The binder covers a helical surface of peptide chain release factor 2 from Bacillota, lined with aspartates and glutamates and interspersed with glutamines and serines. The binder itself is an antibody Fv. Every statement about binding here rests on computed structures and outcomes, with no experimental measurement behind it.

Target sequence: MNKIRRKSLAEVKEQIEAIKDTLQELLDEEQEYLDNIPENMQSSERYEKAEEAVSALEDAVSSLEDAVDNIDTAIE

Starting design: VH: QVQLVQSGAEVKKPGASVKVSCKASGYTFTYLRIHWVRQAPGQGLEWMGYINPKDGQAKYNEKFKGKATMTSDTSASTAYMELSSLRSDDTAVYYCARGEKPGARGLAYWGQGTTVTVSS VL: DIVMTQSPSTLSASVGDRVTITCKASQSINKYLAWYQQKPGKAPKLLISDASTLQSGVPSRFSGSGSGTEFTLTISSLQPDDFATYFCQQYYSTPWTFGQGTKLEIK

Backbone model:
């Protein structure tokens, strides 16, 4: 791998890390929404969908971390 | 109520393997990752990785790749961690833990710990 | 790996004292830091998440503050039950890492 491609991949990695930080903030917001659903509504469809969204966003953040790790492996 | 109950203490010789179990109850097992954390005698805490029971995928701290294998059995609501090629410096208490709820990353629920002693 | 450095390593204090434990990260971890209490022979207990959010059932004398690279755990009026070892932990990026611990001892 040449120096130009290494530099380009490093720049891509930085963009992914910034997107990951933004995605984490959105996950934090969805978690807060879930936390504010009253206890008497925690068997509702609204609550279930919020739980599923939080879980999916957590997986999405993990996938971005994996992408960063794979880019690191490629440019070593 | 949420509980994580671990298997009992183990005494092993160098070169052996050990498999620690972590039985979960009081919640939907597939919704939360199970993390593994070790504590060597008189030492601090080290995060080893997690297993995601939803898809069976593990993420490892690089330090423990090749040493630890993390799995789960959704039908038994149980997570496992196997340590291979044991050495004396693998002597530690091994904890399983989970977050408070989906998306939470502070570890709110802990197993009681499993002491693994490796001695010749 | 993000290195978490706690200070002091050992702290001697009396019941009623205000104590502060500091945790420094080797790079910014935003707010993604937890504090744990551990007593001998017991699993760690989560006290604070996201730098400042007090966990349910944790006494209000515990508080956390900070963001970026510097964080503090404060006990406003030390009680006998508070003599333990305290750990910070970052969960901004894997591998998650803990500070080396601060042992809080009775003076």
């Amino acid at each position: 791998m040449n120096k130009i491609r290494r530099k380009s991949l490093a720049e891509v990695k930085e963009q992914i890390e910034a997107i990951k930080d933004t995605l984490q903030e959105l996950l934090d917001e969805e978690q807060e929404y879930l936390d504010n659903i009253p206890e008497n509504m925690q068997s509702s469809e609204r609550y279930e969908k919020a739980e599923e969204a939080v879980s999916a966003l957590e997986d999405a953040v993990s996938s971005l971390e994996d992408a960063v790790d794979n880019i690191d492996t490629a440019i070593e | 109520q949420v509980q994580l109950v671990q298997s009992g203490a183990e005494v092993k010789k160098p070169g052996a393997s050990v498999k620690v179990s972590c039985k979960a109850s009081g919640y939907t097992f597939t919704y939360l990752r199970i993390h593994w954390v070790r504590q060597a005698p008189g030492q601090g805490l080290e995060w080893m990785g997690y297993i995601n029971p939803k898809d069976g995928q593990a993420k490892y701290n690089e330090k423990f790749k090749g040493k630890a294998t993390m799995t789960s059995d959704t039908s038994a609501s149980t997570a496992y961690m196997e340590l291979s090629s044991l050495r004396s410096d693998d002597t530690a208490v091994y904890y399983c833990a989970r977050g408070e709820k989906p998306g939470a990353r502070g570890l709110a629920y802990w197993g009681q710990g499993t002491t693994v002693t490796v001695s010749s | 790996d993000i290195v978490m450095t706690q200070s002091p390593s050992t702290l001697s204090a009396s019941v009623g004292d205000r104590v502060t434990i500091t945790c420094k990260a080797s790079q910014s971890i935003n707010k993604y830091l937890a504090w744990y209490q551990q007593k001998p022979g017991k699993a760690p207990k989560l006290l604070i998440s996201d730098a400042s959010t007090l966990q349910s059932g944790v006494p209000s004398r515990f508080s956390g503050s900070g963001s970026g690279t510097e964080f503090t755990l404060t006990i406003s009026s030390l009680q006998p039950d508070d003599f333990a070892t305290y750990f910070c932990q970052q969960y901004y990026s894997t591998p998650w890492t803990f500070g080396q611990g601060t042992k809080l001892e009775i003076k």

Numbering runs sequentially along each chain. Binder residues carry the prefix VH or VL, and unprefixed residues belong to the target. At the start, the first two VH loops meet the stretch from E58 to D69, the third VH loop reaches Q24, Q31 and D35, and VL meets D21, Q24 and D28. Each variant is made from and compared with the baseline, the best design so far.

The first variant carries VH G103W, in CDR-H3, where the glycine lies lightly against L27, Q31, V54 and E58. The change is predicted to be deleterious. No reliable pose emerges, but a plausible reading is that the loop passes too close to the target to accommodate an indole ring.

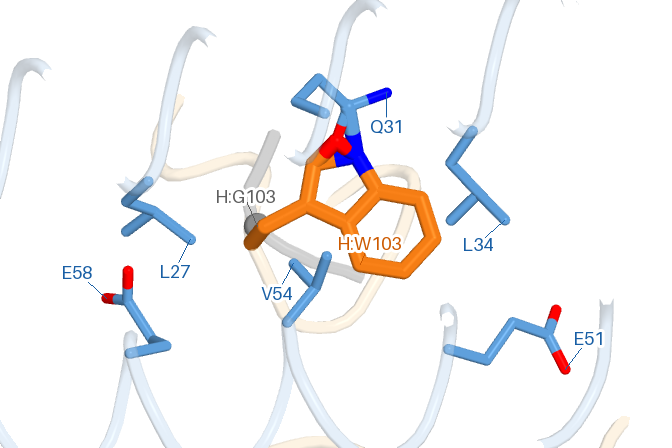
VH G103W, with the old residue in gray, the new side chain in orange, and target residues including L27, Q31, V54 and E58 in blue. These views use one predicted model apiece and draw its polar contacts as dashes; the text follows the consensus of the predictions, so the two can differ.

In CDR-H2, VH N52R replaces an asparagine that hydrogen-bonds to D59. The modelled interaction gets stronger, and this variant becomes the baseline. The arginine forms a salt bridge with the same aspartate, so the gain probably comes from adding charge attraction to an existing polar contact.

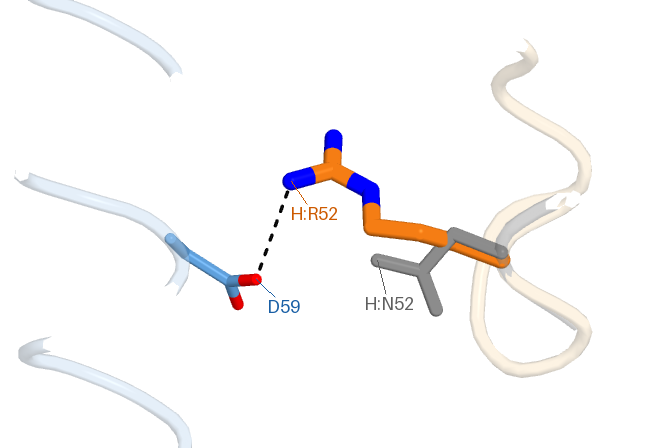
VH N52R beside target D59.

VH Y50E and VL Y92D together turn tyrosines into acids. The VH tyrosine, in CDR-H2, hydrogen-bonds to S62, while the VL tyrosine, in CDR-L3, rests against D21 and hydrogen-bonds to it. By the model, this variant is far less likely to bind, and its placement is uncertain. Repulsion between the new carboxylates and the acidic surface is a likely cause, though the share of each change is unknown.

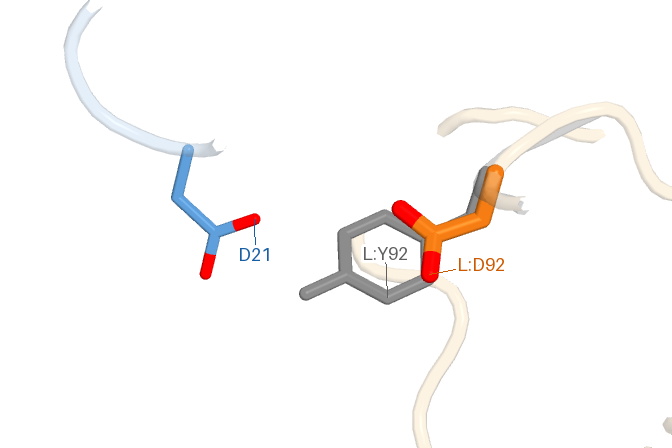
VL Y92D beside target D21.

VH G103Y returns to the CDR-H3 glycine, which in this baseline grazes Q31, V54 and E58. The prediction is strongly deleterious, with no dependable pose. As with tryptophan, crowding is the suspected reason, although size alone cannot explain why the smaller tyrosine also costs so much.

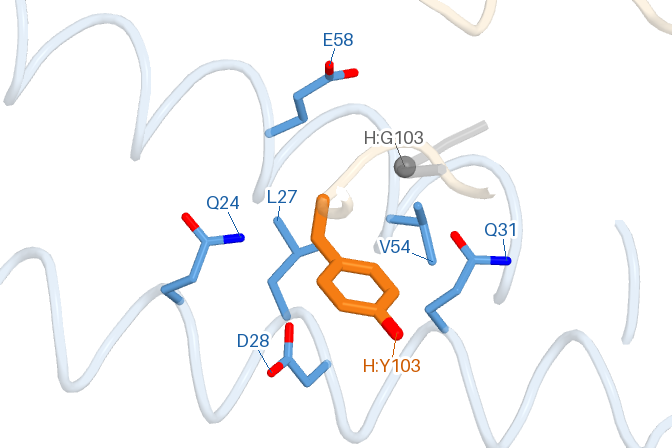
VH G103Y among target Q24, L27, D28, Q31, V54 and E58.

The next variant pairs VH P102Y in CDR-H3 with VL S93D in CDR-L3. The proline makes only glancing contact with Q31 and V54, as does the serine with K20 and E65. The modelled interaction becomes much weaker, and the complex has no well-defined arrangement. The ring may be too bulky, or the aspartate may be repelled by E65, but the pair does not separate these possibilities.

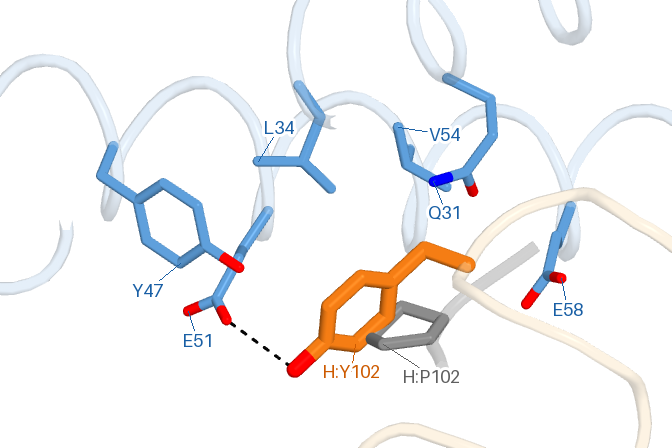
VH P102Y with target residues including Q31, E51, V54 and E58.

VL Y32F and VL T94D each alter a residue bearing a hydroxyl. The CDR-L1 tyrosine lies against Q24 and D28 and hydrogen-bonds to the latter, and the CDR-L3 threonine both contacts and hydrogen-bonds to E65. Together the changes are predicted to be highly deleterious. The new contacts cannot be assigned, but phenylalanine lacks the hydroxyl to offer D28, and aspartate would put a like charge beside E65. Either could account for the loss.

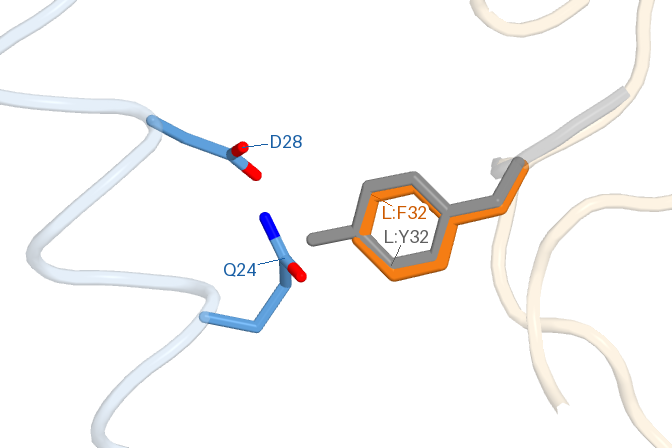
VL Y32F, laid onto the baseline pose, with target Q24 and D28.

VH R33K is combined with VL Y92H. The CDR-H1 arginine lies along E58, hydrogen-bonds to that residue's backbone and to S62, and forms a salt bridge with D59, while the tyrosine engages D21. The model rates this variant less likely to bind and gives no trustworthy pose. Lysine keeps the charge but lacks the broad guanidinium group that can serve several acceptors at once, and histidine has a shorter reach than tyrosine. One or both differences may matter.

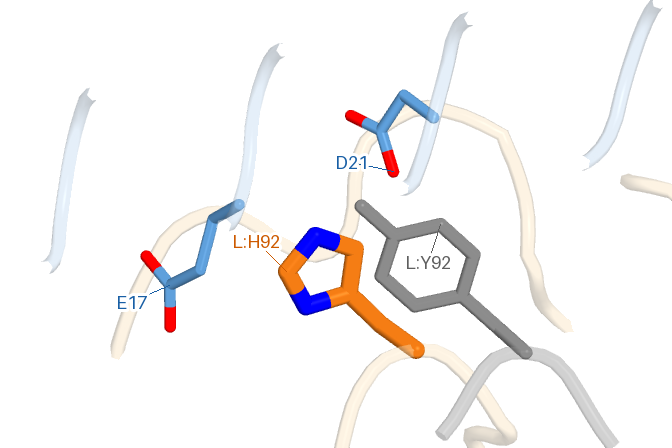
VL Y92H with target E17 and D21.

VL T94Y, made alone, exchanges the threonine that hydrogen-bonds to E65 for a tyrosine. The modelled interaction weakens sharply, leaving the binder's position unresolved. Tyrosine also has a hydroxyl but carries it much farther from the backbone, which suggests that this site suits a short, uncharged donor.

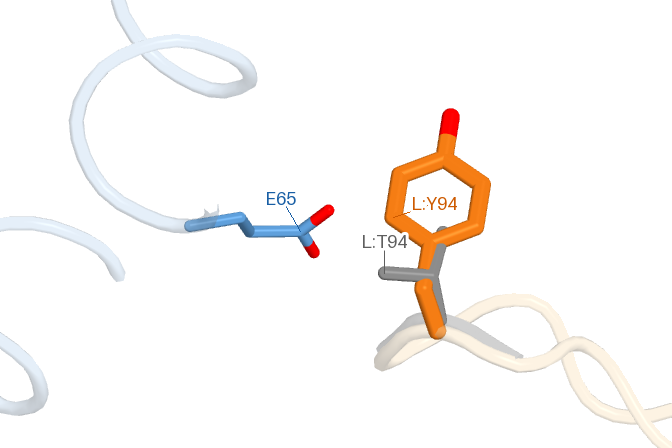
VL T94Y, superimposed on the baseline pose, with target E65.

In CDR-H3, VH R105H replaces an arginine that hydrogen-bonds to Q24. The predicted effect is deleterious. Histidine only brushes Q24, L27 and E58, and a new contact elsewhere, between VH Y31 and E52, does not compensate. The shorter, mostly neutral side chain probably sacrifices both the hydrogen bond and a general attraction to the acidic surface.

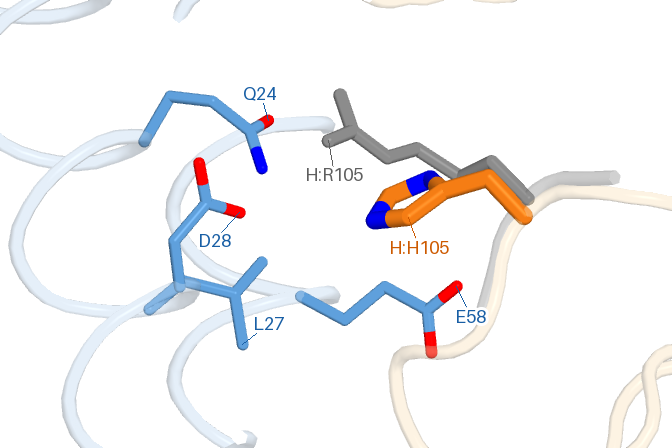
VH R105H among target Q24, L27, D28 and E58.

VH Y31K alters a CDR-H1 tyrosine that has only marginal contact with E51. This variant is far more likely to bind, by the model, and becomes the baseline, with VH N52R retained. The lysine forms a salt bridge with E51. A flexible, positive side chain appears to make use of a carboxylate that the aromatic ring leaves largely unengaged.

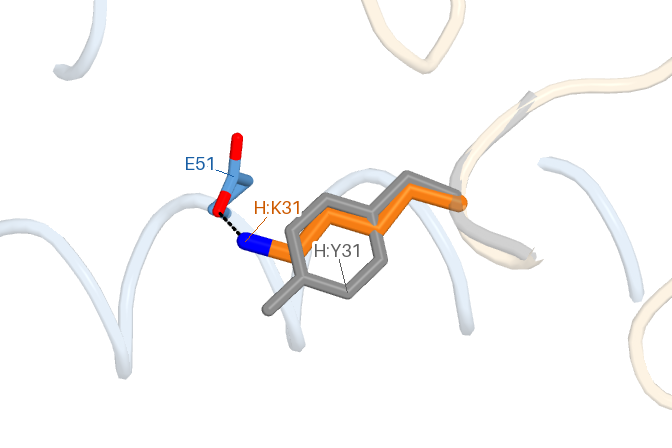
VH Y31K beside target E51.

VH K101T changes a CDR-H3 lysine that runs along Q31 and pairs with the charge of D35. The modelled interaction gets much weaker. Threonine hydrogen-bonds to Q31, but the salt bridge is gone. A neutral hydrogen bond seems a poor exchange for the length and charge needed to engage D35.

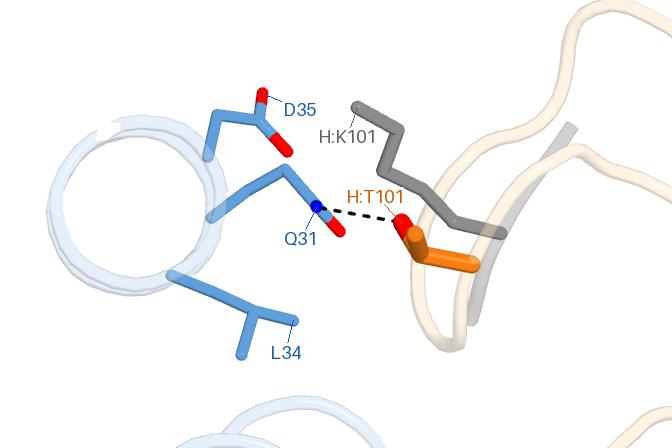
VH K101T with target Q31, L34 and D35.

VH Y50F and VL Y92F remove the hydroxyls from the tyrosines that hydrogen-bond to S62 and D21, respectively. The pair is predicted to be strongly deleterious. VH F50 hardly meets S62, while VL F92 still rests on D21 and makes a backbone hydrogen bond with K20. VH R33 also picks up a hydrogen bond to the E58 backbone. Since both rings remain, at least one of the hydroxyls is probably important, though the variant cannot show which.

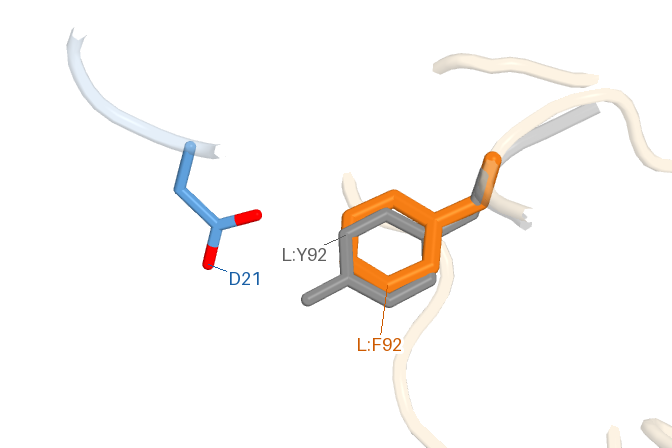
VL Y92F beside target D21.

Another variant joins VH K59N to VH G103L. The CDR-H2 lysine forms salt bridges with D66 and D69, and the glycine in this baseline makes a backbone hydrogen bond with E58. Binding becomes far less likely, by the model, and no pose is reliable. Asparagine cannot form those salt bridges, and leucine may crowd the loop as the aromatic residues seem to, but neither change can be blamed individually.

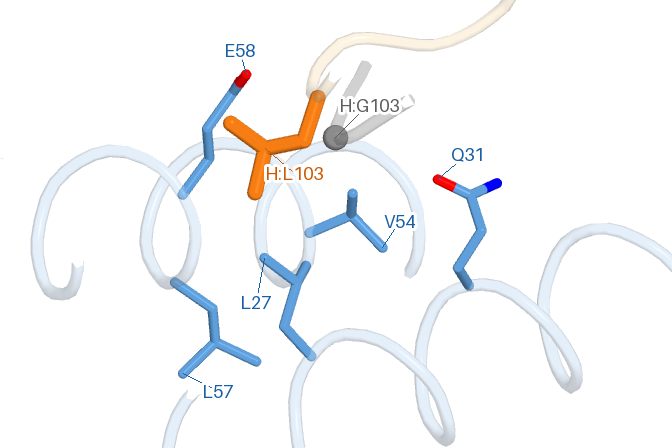
VH G103L, placed on the baseline pose, with target L27, Q31, V54, L57 and E58.

VL Y92K changes only the tyrosine that lies against D21 and hydrogen-bonds to it. It is predicted to be neutral, and the baseline keeps its tyrosine. Lysine forms a salt bridge with D21, which apparently offsets the lost ring contact and hydrogen bond. The ring thus seems dispensable when another favorable interaction with D21 takes its place.

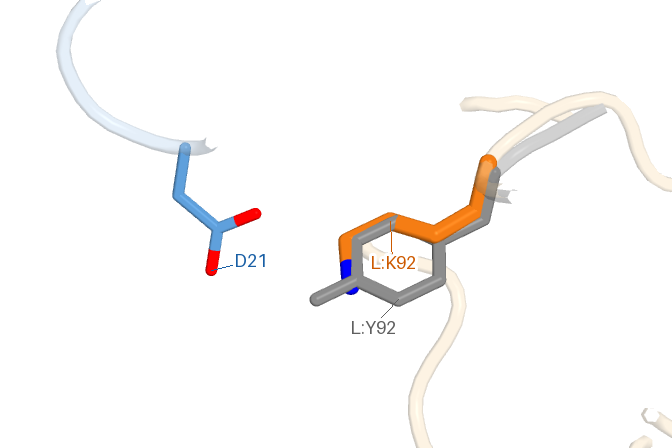
VL Y92K beside target D21.

VH P102V is made together with VL T53K. The proline skims Q31, E51, V54 and E58, whereas the CDR-L2 threonine has no persistent contact with the target. The combination is predicted to be beneficial, and both changes enter the baseline. Valine packs against E51, V54 and S55 and makes a backbone hydrogen bond with Q31, while VL K53 still finds no steady partner. Elsewhere, VH K54 gains a hydrogen bond to S55, and VH K101 loses its packing against Q31. The contacts suggest a better fit of CDR-H3, but the added lysine could contribute longer-range attraction, and neither change is tested alone.

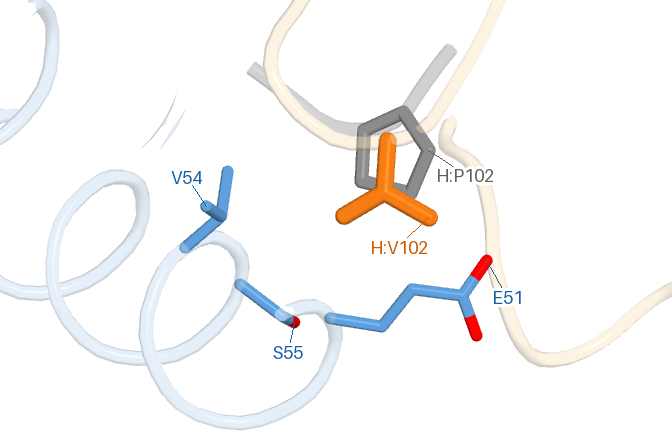
VH P102V with target E51, V54 and S55.

This last variant is the best of the series, carrying VH Y31K, VH N52R, VH P102V and VL T53K. By the model it is far more likely to bind than the starting design, and its interface is predicted with confidence.

Final design: VH: QVQLVQSGAEVKKPGASVKVSCKASGYTFTKLRIHWVRQAPGQGLEWMGYIRPKDGQAKYNEKFKGKATMTSDTSASTAYMELSSLRSDDTAVYYCARGEKVGARGLAYWGQGTTVTVSS VL: DIVMTQSPSTLSASVGDRVTITCKASQSINKYLAWYQQKPGKAPKLLISDASKLQSGVPSRFSGSGSGTEFTLTISSLQPDDFATYFCQQYYSTPWTFGQGTKLEIK

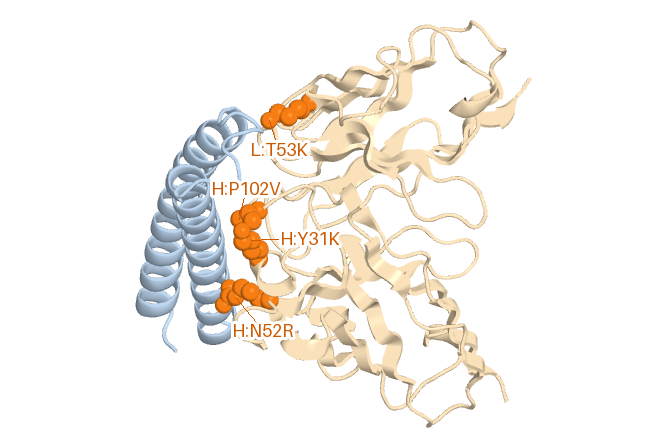
The whole final complex, with the target in pale blue, the binder in pale orange, and the side chains that differ from the start as orange spheres.

For this target, the predictions favor long, positive side chains placed within reach of particular carboxylates. VH K31 pairs with E51, VH R33 with E58 and D59, VH R52 and VH K54 with D59, VH K59 with D66 and D69, VH K101 with D35, and VL K31 with D28. Hydrogen-bond donors complete the pattern: VH Y50 at S62, VH R105 at Q24, VL Y32 at D28, the short VL T94 at E65, and either tyrosine or lysine at VL position 92, facing D21. Where CDR-H3 approaches V54, the favored design has a compact valine at VH position 102 and keeps glycine at VH position 103.

The predictions disfavor bulky replacements for VH G103 or VL T94, and shorter, neutral replacements for VH K101 or VH R105. On the less direct evidence of paired changes, they also argue against adding acidic residues to the interface or stripping the hydroxyls from its tyrosines.